# Design review: a nanobody against a PqqD family protein

The target is a PqqD family protein from Pseudomonadota.

Target sequence: MPVLQDSSVLALSEGVSYQSLGEGEGGVVLHIESGQLFTCNDTTSAFLSAIDGRRSFQELVRTLLEMFDVSEEKLRSDLIALAEQLQQEGIVTIQ

Starting nanobody (VHH), numbered sequentially along the chain: QVQLQESGGGLVQAGGSLRLSCAASRSLSIFESMNWYRQPPGMQRELVATITNDGSINYADSVKGRFTISRDRARNTVYLQMNSLKPEDTGVYYCNAVQRFIIRVGQPGYWGQGTQVTVSS

Here is the predicted structure of the unmutated complex.
């Protein structure tokens, strides 16, 4: 599994569908081929909504920092753990 | 994949102590809570102790004052210190983690394999 860096560009994995359920309502991820469904908390929903295949991880952190009342240190730590979990579940990839 | 590995179980005399460990293969920050359950022989699994991501702690009434849950975030490990053990504490102890960020529908959390604790009179 590739190591996440500030310069890493993330994209939704092929065959994955993500849908926001609205602001503050989280989201849903579907692996289309297997039919496996995931539910997401607010942080994850914001993170997945910001992924466009062009933004770096550093840009994603900056974007989310404007949305949540949290220290940059805590947000970075959470987003690193989240991104690694999303990679393991096959939801996002590093380009 | 997230894996939870319990250790520290064994045979101990009543009044003795044991320390259980649960090592996670991932950062504890991906969990909303880490929990200890136990299953006494022939009985249903029951919650023993909880520590939440924000540090809130709860215990079953039967173990208050004798058991202490704690964690070491740097080592991705949760502990259960068990003092003043009684034969009634005998059972298989399970580590459980509830997911924080994403939840796989149909599998909302992770469980360890369990560690046997036997308290002799």
């Amino acid at each position: 599994m590739p190591v996440l860096q500030d310069s890493s560009v993330l994209a939704l994995s092929e065959g994955v569908s993500y849908q926001s359920l609205g602001e503050g309502e989280g989201g849903v991820v579907l692996h289309i081929e297997s039919g496996q469904l995931f539910t997401c908390n607010d942080t994850t929903s914001a993170f997945l909504s910001a992924i466009d295949g062009r933004r770096s991880f550093q840009e994603l952190v900056r974007t989310l920092l404007e949305m949540f009342d949290v220290s940059e240190e805590k947000l970075r730590s959470d987003l690193i753990a989240l991104a690694e979990q999303l990679q393991q579940e096959g939801i996002v990839t590093i380009q | 994949q997230v894996q939870l590995q319990e250790s520290g179980g064994g045979l101990v005399q009543a009044g003795g102590s044991l320390r259980l460990s649960c090592a996670a293969s991932r950062s504890l920050s991906i969990f909303e809570s880490m929990n200890w359950y136990r299953q006494p022989p022939g009985m249903q699994r029951e919650l023993v102790a909880t520590i939440t991501n924000d540090g809130s702690i709860n215990y079953a009434d039967s173990v208050k004052g004798r058991f202490t849950i704690s964690r070491d975030r740097a080592r991705n490990t949760v502990y259960l210190q068990m003092n003043s053990l009684k034969p009634e504490d005998t059972g298989v102890y399970y580590c459980n983690a509830v997911q924080r960020f994403i939840i796989r529908v149909g599998q909302p959390g992770y469980w360890g394999q369990g560690t046997q604790v036997t308290v002799s009179s």

Every structure and binding outcome described here comes from computation, not from experiment.

## I to T at position 103

The first design swaps I to T at position 103, in the binder's CDR3, where the isoleucine forms a backbone-to-backbone hydrogen bond with T39 on a target strand. Predicted binding is stronger than at the start, and this design becomes the running best.

The threonine makes the same bond and adds no contact, so the contacts do not explain the gain. One possibility is that threonine keeps the β-branched shape that suits an extended backbone while exposing less hydrophobic surface to water.

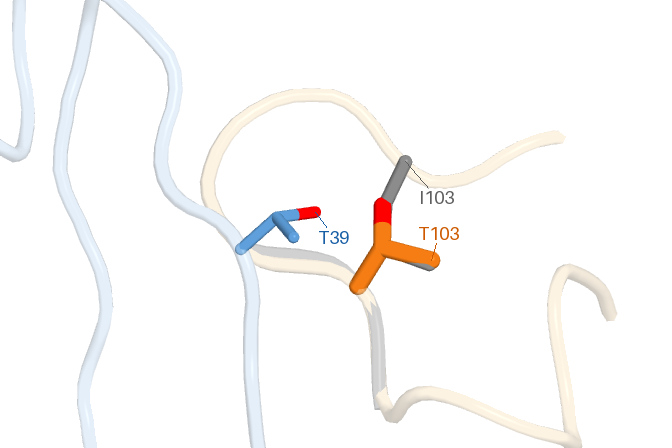
The swap of I to T at position 103 beside target T39, with the old side chain in gray, the new one in orange and the target in blue. In every panel, a dashed line is a polar contact in that particular model; the description keeps to bonds found in a majority of the models.

## S to R at position 29

In CDR1, the next design swaps S to R at position 29. The serine only grazes D78 and A81 on a target helix. The swap strengthens predicted binding, so R29 joins T103 in the running best.

The arginine lies against target S77 and forms a salt bridge with target D78. Its length and positive charge probably let it engage an acidic group that the short serine could hardly reach.

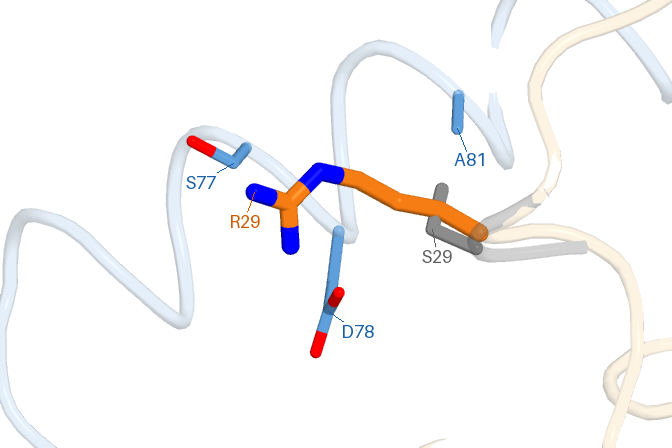
The swap of S to R at position 29, with target S77, D78 and A81.

## R to L at position 104

This design swaps R to L at position 104 in CDR3. The arginine hydrogen-bonds to target Q36, rests against target Q36 and F38, and forms a salt bridge with target E89. Predicted binding is far weaker, and the running best keeps its arginine.

The variant cannot be placed reliably on the target, so it has no contacts to interpret. Leucine could in principle lean on an aromatic ring, but its side chain offers neither a charge nor a hydrogen bond. That suggests hydrophobic contact alone is not enough here.

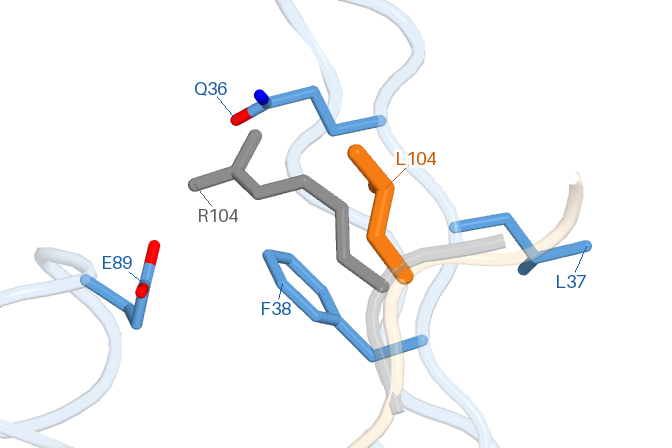
Position 104 with R swapped to L, shown with target Q36, L37, F38 and E89.

## I to T at position 57

The swap of I to T at position 57 falls in CDR2, where the isoleucine has no consistent contact with the target. Predicted binding is essentially unchanged, and the swap is not carried forward.

The threonine also stays clear of the target, which probably explains why its added polarity matters so little.

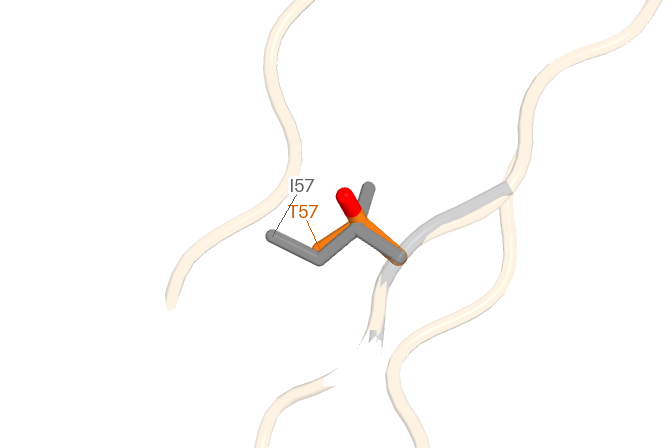
The swap of I to T at position 57, with no target residue near enough to draw.

## V to I at position 105

Back in CDR3, this design swaps V to I at position 105. The valine pairs its backbone with that of target L37, has a backbone hydrogen bond to target Q36, and sits against target L37 and F38. The design is about level with the running best in predicted binding, so valine stays.

The isoleucine keeps the hydrogen bonds and the packing against target L37, though not against F38. The position seems to work mainly through its backbone, leaving little for an extra carbon to add.

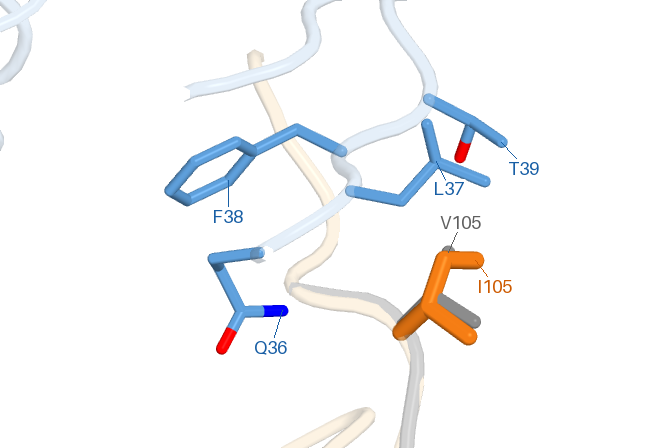
The swap of V to I at position 105, alongside target Q36, L37, F38 and T39.

## F to W at position 101

Next comes F to W at position 101 in CDR3. The phenylalanine nestles against target D78 and L82, pairs its backbone with that of target N41, and has a backbone hydrogen bond to target T44. With tryptophan, predicted binding is much weaker, and the swap is dropped.

The tryptophan keeps those contacts and also reaches target A81. Elsewhere, however, packing is lost between binder R29 and target S77, binder I30 and target A81, and binder I102 and target L86. The likely reading is that the site closely fits a phenyl ring, and the larger indole pushes neighboring binder residues off the helix.

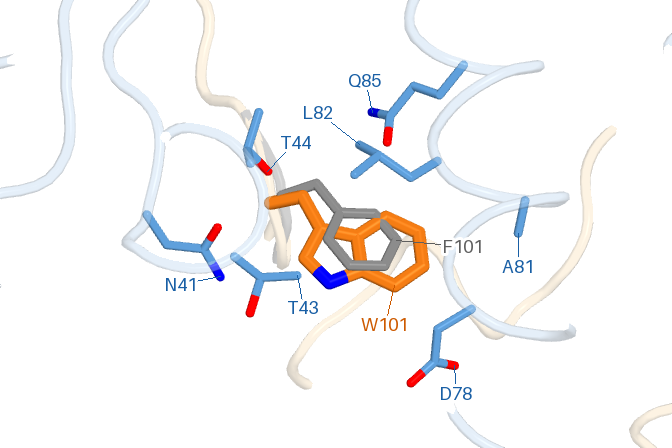
The swap of F to W at position 101, among target residues including N41, T44, D78, A81 and L82.

## Y to F at position 110

This design swaps Y to F at position 110, removing the hydroxyl from a CDR3 tyrosine that has no lasting contact with the target. Predicted binding holds about steady, and the running best is unchanged.

The phenylalanine does not engage the target either, so the hydroxyl appears to have no interface role to lose.

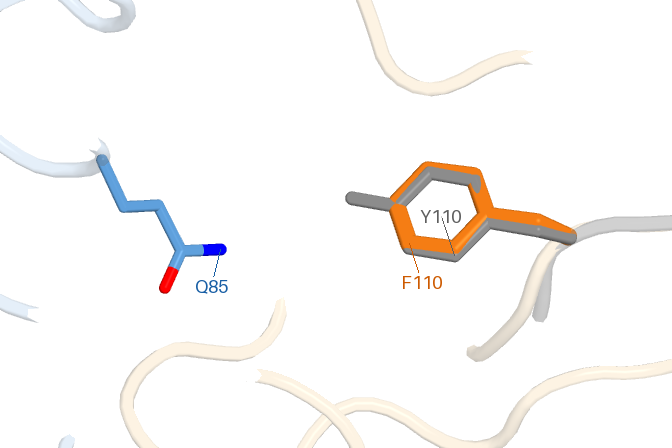
The swap of Y to F at position 110, with target Q85.

## I to L at position 102

The swap of I to L at position 102 alters a CDR3 side chain that touches F38 on a target strand and Q85, L86 and E89 on a target helix. There is no appreciable change in predicted binding, and isoleucine is retained.

The leucine still meets target F38, Q85 and L86, and touches target I91 in place of E89. This partly hydrophobic patch appears to accept either branching pattern in a nonpolar side chain of this size.

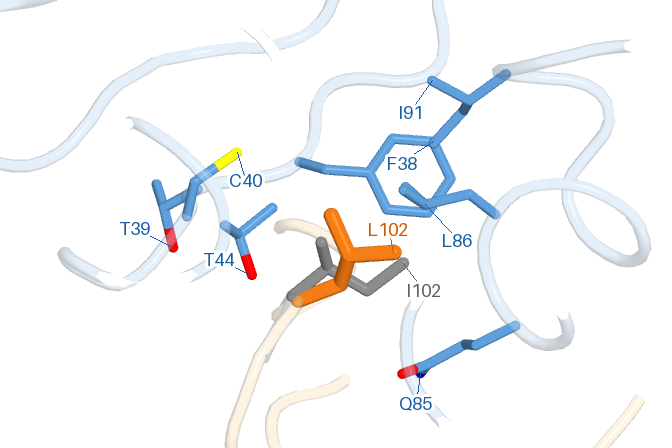
Position 102 with I swapped to L, among target residues including F38, Q85, L86 and I91.

## F to R at position 101

Here the swap is F to R at position 101, replacing the ring that lies against target D78 and L82, next to the backbone bonds with target N41 and T44. The result is far weaker predicted binding, and phenylalanine stays.

No dependable bound arrangement emerges for this design. Although the acidic target D78 is close by, arginine is probably a poor substitute for a nonpolar ring against target L82, because shielding a charge from water is costly.

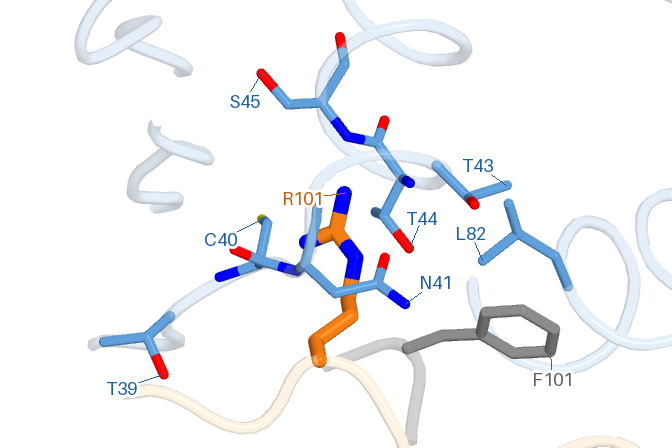
The swap of R for F at position 101, overlaid on the earlier design's pose, with target residues including C40, N41, T44 and L82.

## V to A at position 105

This design swaps V to A at position 105, trimming a residue that leans on target L37 and F38 and has backbone hydrogen bonds to target Q36 and L37. Predicted binding stays about the same, and the swap is not adopted.

The alanine retains its backbone pairing and packing with target L37. The contacts with target Q36 and F38 disappear, as does the one between binder I102 and target E89. Since valine, isoleucine and alanine fare alike, their shared hold on target L37 is probably what this position contributes.

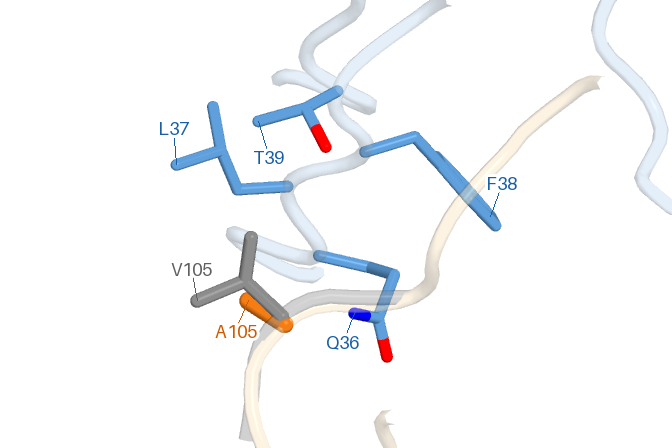
The swap of V to A at position 105, with target Q36, L37, F38 and T39.

## Q to D at position 99

The next design swaps Q to D at position 99 in CDR3. The glutamine hydrogen-bonds to target Q85 in the starting design but has no persistent target contact in the running best. Predicted binding comes out stronger, and D99 is carried forward with R29 and T103.

The aspartate has no stable target contact either, so direct contacts cannot account for the result. Its negative charge might help organize an arginine-rich part of the binder, but that is conjecture.

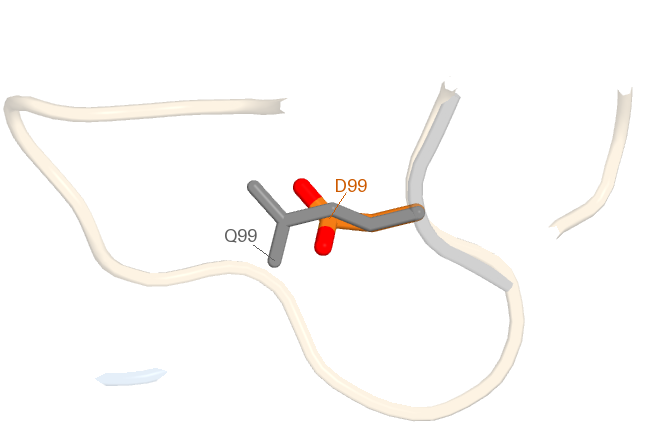
The swap of Q to D at position 99, with no target residue close enough to show.

## Y to F at position 110, revisited

The swap of Y to F at position 110 is now made in the design carrying D99, where the tyrosine just brushes target Q85. Predicted binding again shows little change, and tyrosine remains.

The phenylalanine makes no regular contact with the target, which suggests that the glancing touch on target Q85 is worth little.

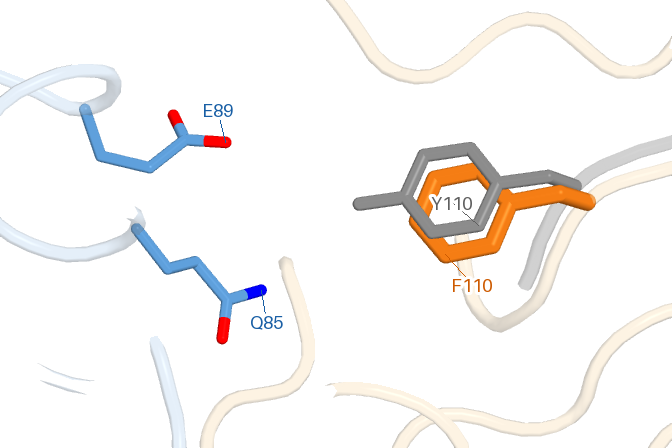
The swap of Y to F at position 110, with target Q85 and E89.

## I to N at position 102

This design swaps I to N at position 102, placing an amide where the isoleucine meets target F38, Q85, L86 and E89. Predicted binding weakens, so the running best keeps isoleucine.

The asparagine still touches target F38, and it gains a backbone hydrogen bond to target Q85 and a hydrogen bond to target E89. However, the packing against the helix is gone, and binder R104 loses its salt bridge with target E89. The new polar bonds apparently do not repay those losses.

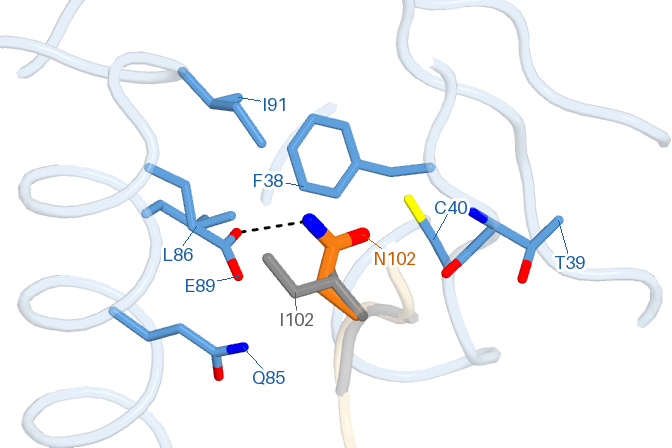
The swap of I to N at position 102, among target residues including F38, Q85, L86 and E89.

## F to L at position 101

The swap of F to L at position 101 puts a branched aliphatic group in place of the ring that contacts target D78 and L82. This design is far weaker than the running best in predicted binding and is set aside.

The leucine preserves the backbone bonds to target N41 and T44 and still touches target L82, but no longer reaches target D78. Binder I102 also loses target L86 and E89 while picking up target C40. Taken with the tryptophan and arginine designs, this suggests that the site needs phenylalanine's size and shape as well as its hydrophobicity.

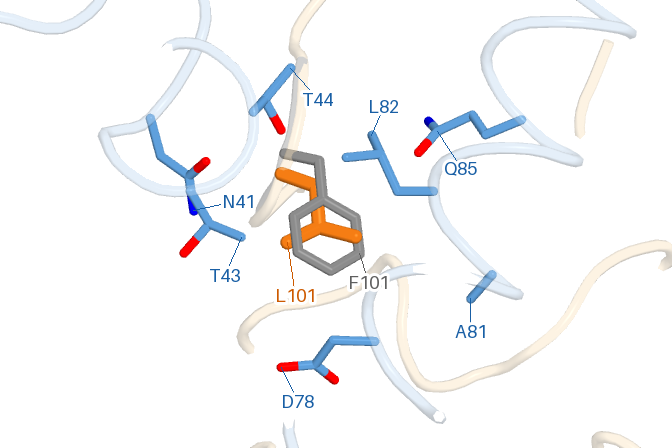
Position 101 with F swapped to L, among target residues including N41, T44, D78 and L82.

## I to L at position 30

In CDR1, this design swaps I to L at position 30, where the isoleucine rests on A81 and Q85 of the target helix. Predicted binding is weaker, and the swap is not kept.

The leucine touches the same target residues, so the contacts leave the loss unexplained. Isoleucine's β-branch may fit the helix surface more closely or better support the shape of CDR1.

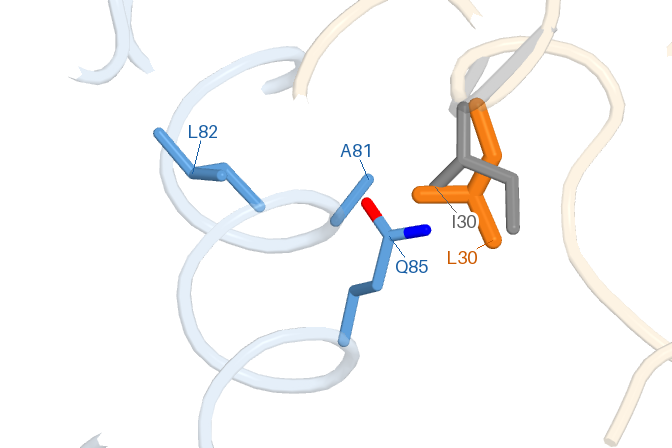
The swap of I to L at position 30, with target A81, L82 and Q85.

## R to K at position 104

This design swaps R to K at position 104. The arginine lies along target Q36 and F38, with a hydrogen bond to the former and a salt bridge to target E89. The two designs are comparable in predicted binding, and arginine stays.

The lysine keeps the packing and the salt bridge but lacks the hydrogen bond to target Q36, which therefore looks dispensable. Set beside the leucine design, this points to a long, positively charged side chain as the important feature.

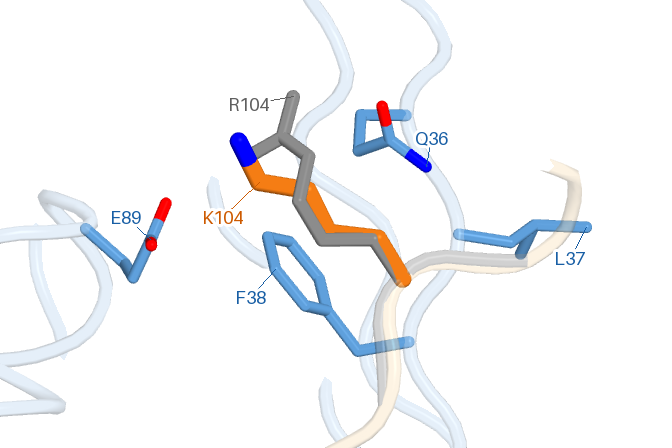
The swap of R to K at position 104, with target Q36, L37, F38 and E89.

## I to P at position 30

The swap of I to P at position 30 replaces the side chain that sits against target A81 and Q85. Predicted binding becomes much weaker, and the running best stands.

The proline touches target Q85 but not A81. Binder R29 loses its salt bridge to target D78 and trades its packing on target S77 for a hydrogen bond. New contacts from binder F101 to target A81 and from binder I102 to target T44 evidently do not compensate. Proline restricts the backbone, so it probably reshapes CDR1 and displaces the neighboring arginine.

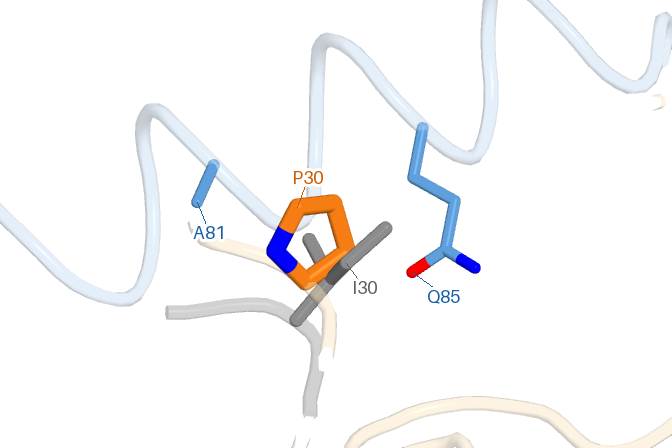
The swap of I to P at position 30, with target A81 and Q85.

## The resulting design

The best design overall carries S to R at position 29, Q to D at position 99 and I to T at position 103. Its predicted binding is far stronger than that of the starting nanobody, and its interface is modelled with confidence.

Final sequence: QVQLQESGGGLVQAGGSLRLSCAASRSLRIFESMNWYRQPPGMQRELVATITNDGSINYADSVKGRFTISRDRARNTVYLQMNSLKPEDTGVYYCNAVDRFITRVGQPGYWGQGTQVTVSS

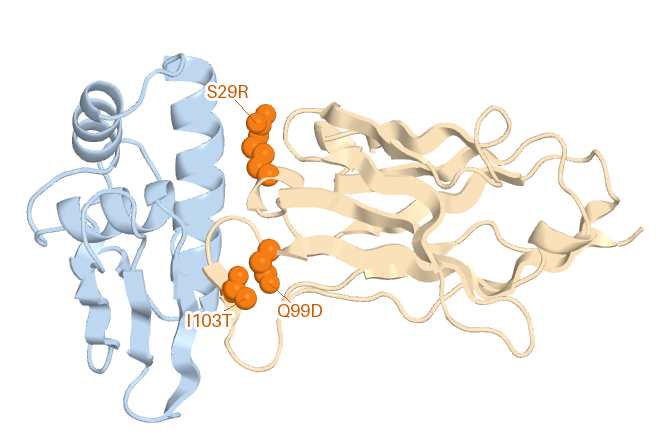
The whole final complex, with the target in pale blue, the binder in pale orange and the side chains that differ from the start as orange spheres.

## What this target wants from a binder

The predictions favor a CDR3 that runs along the target strand, with the backbones of binder positions 101, 103 and 105 pairing with target N41, T39 and L37, respectively. Within that stretch, they favor phenylalanine at 101 against target D78 and L82, and isoleucine or leucine at 102 between target F38 and the helix. Threonine is preferred to isoleucine at 103, and either arginine or lysine at 104 supplies the charge for target E89. Position 105 accepts valine, isoleucine or alanine.

Against the target helix, the predictions favor arginine at binder position 29 to reach target D78, and isoleucine at 30 over target A81 and Q85. Aspartate is preferred to glutamine at binder position 99 despite having no regular partner on the target. Binder R26 hydrogen-bonds to target Q88, and binder R100 forms a salt bridge with target D78 while lying near the like charge of target K74, but no swap tests either position.

The swaps tried at binder positions 57 and 110 make little difference to predicted binding. The ones to avoid are those that put a larger, smaller or charged side chain at 101, a polar amide at 102, an uncharged leucine at 104, or leucine and especially proline at 30.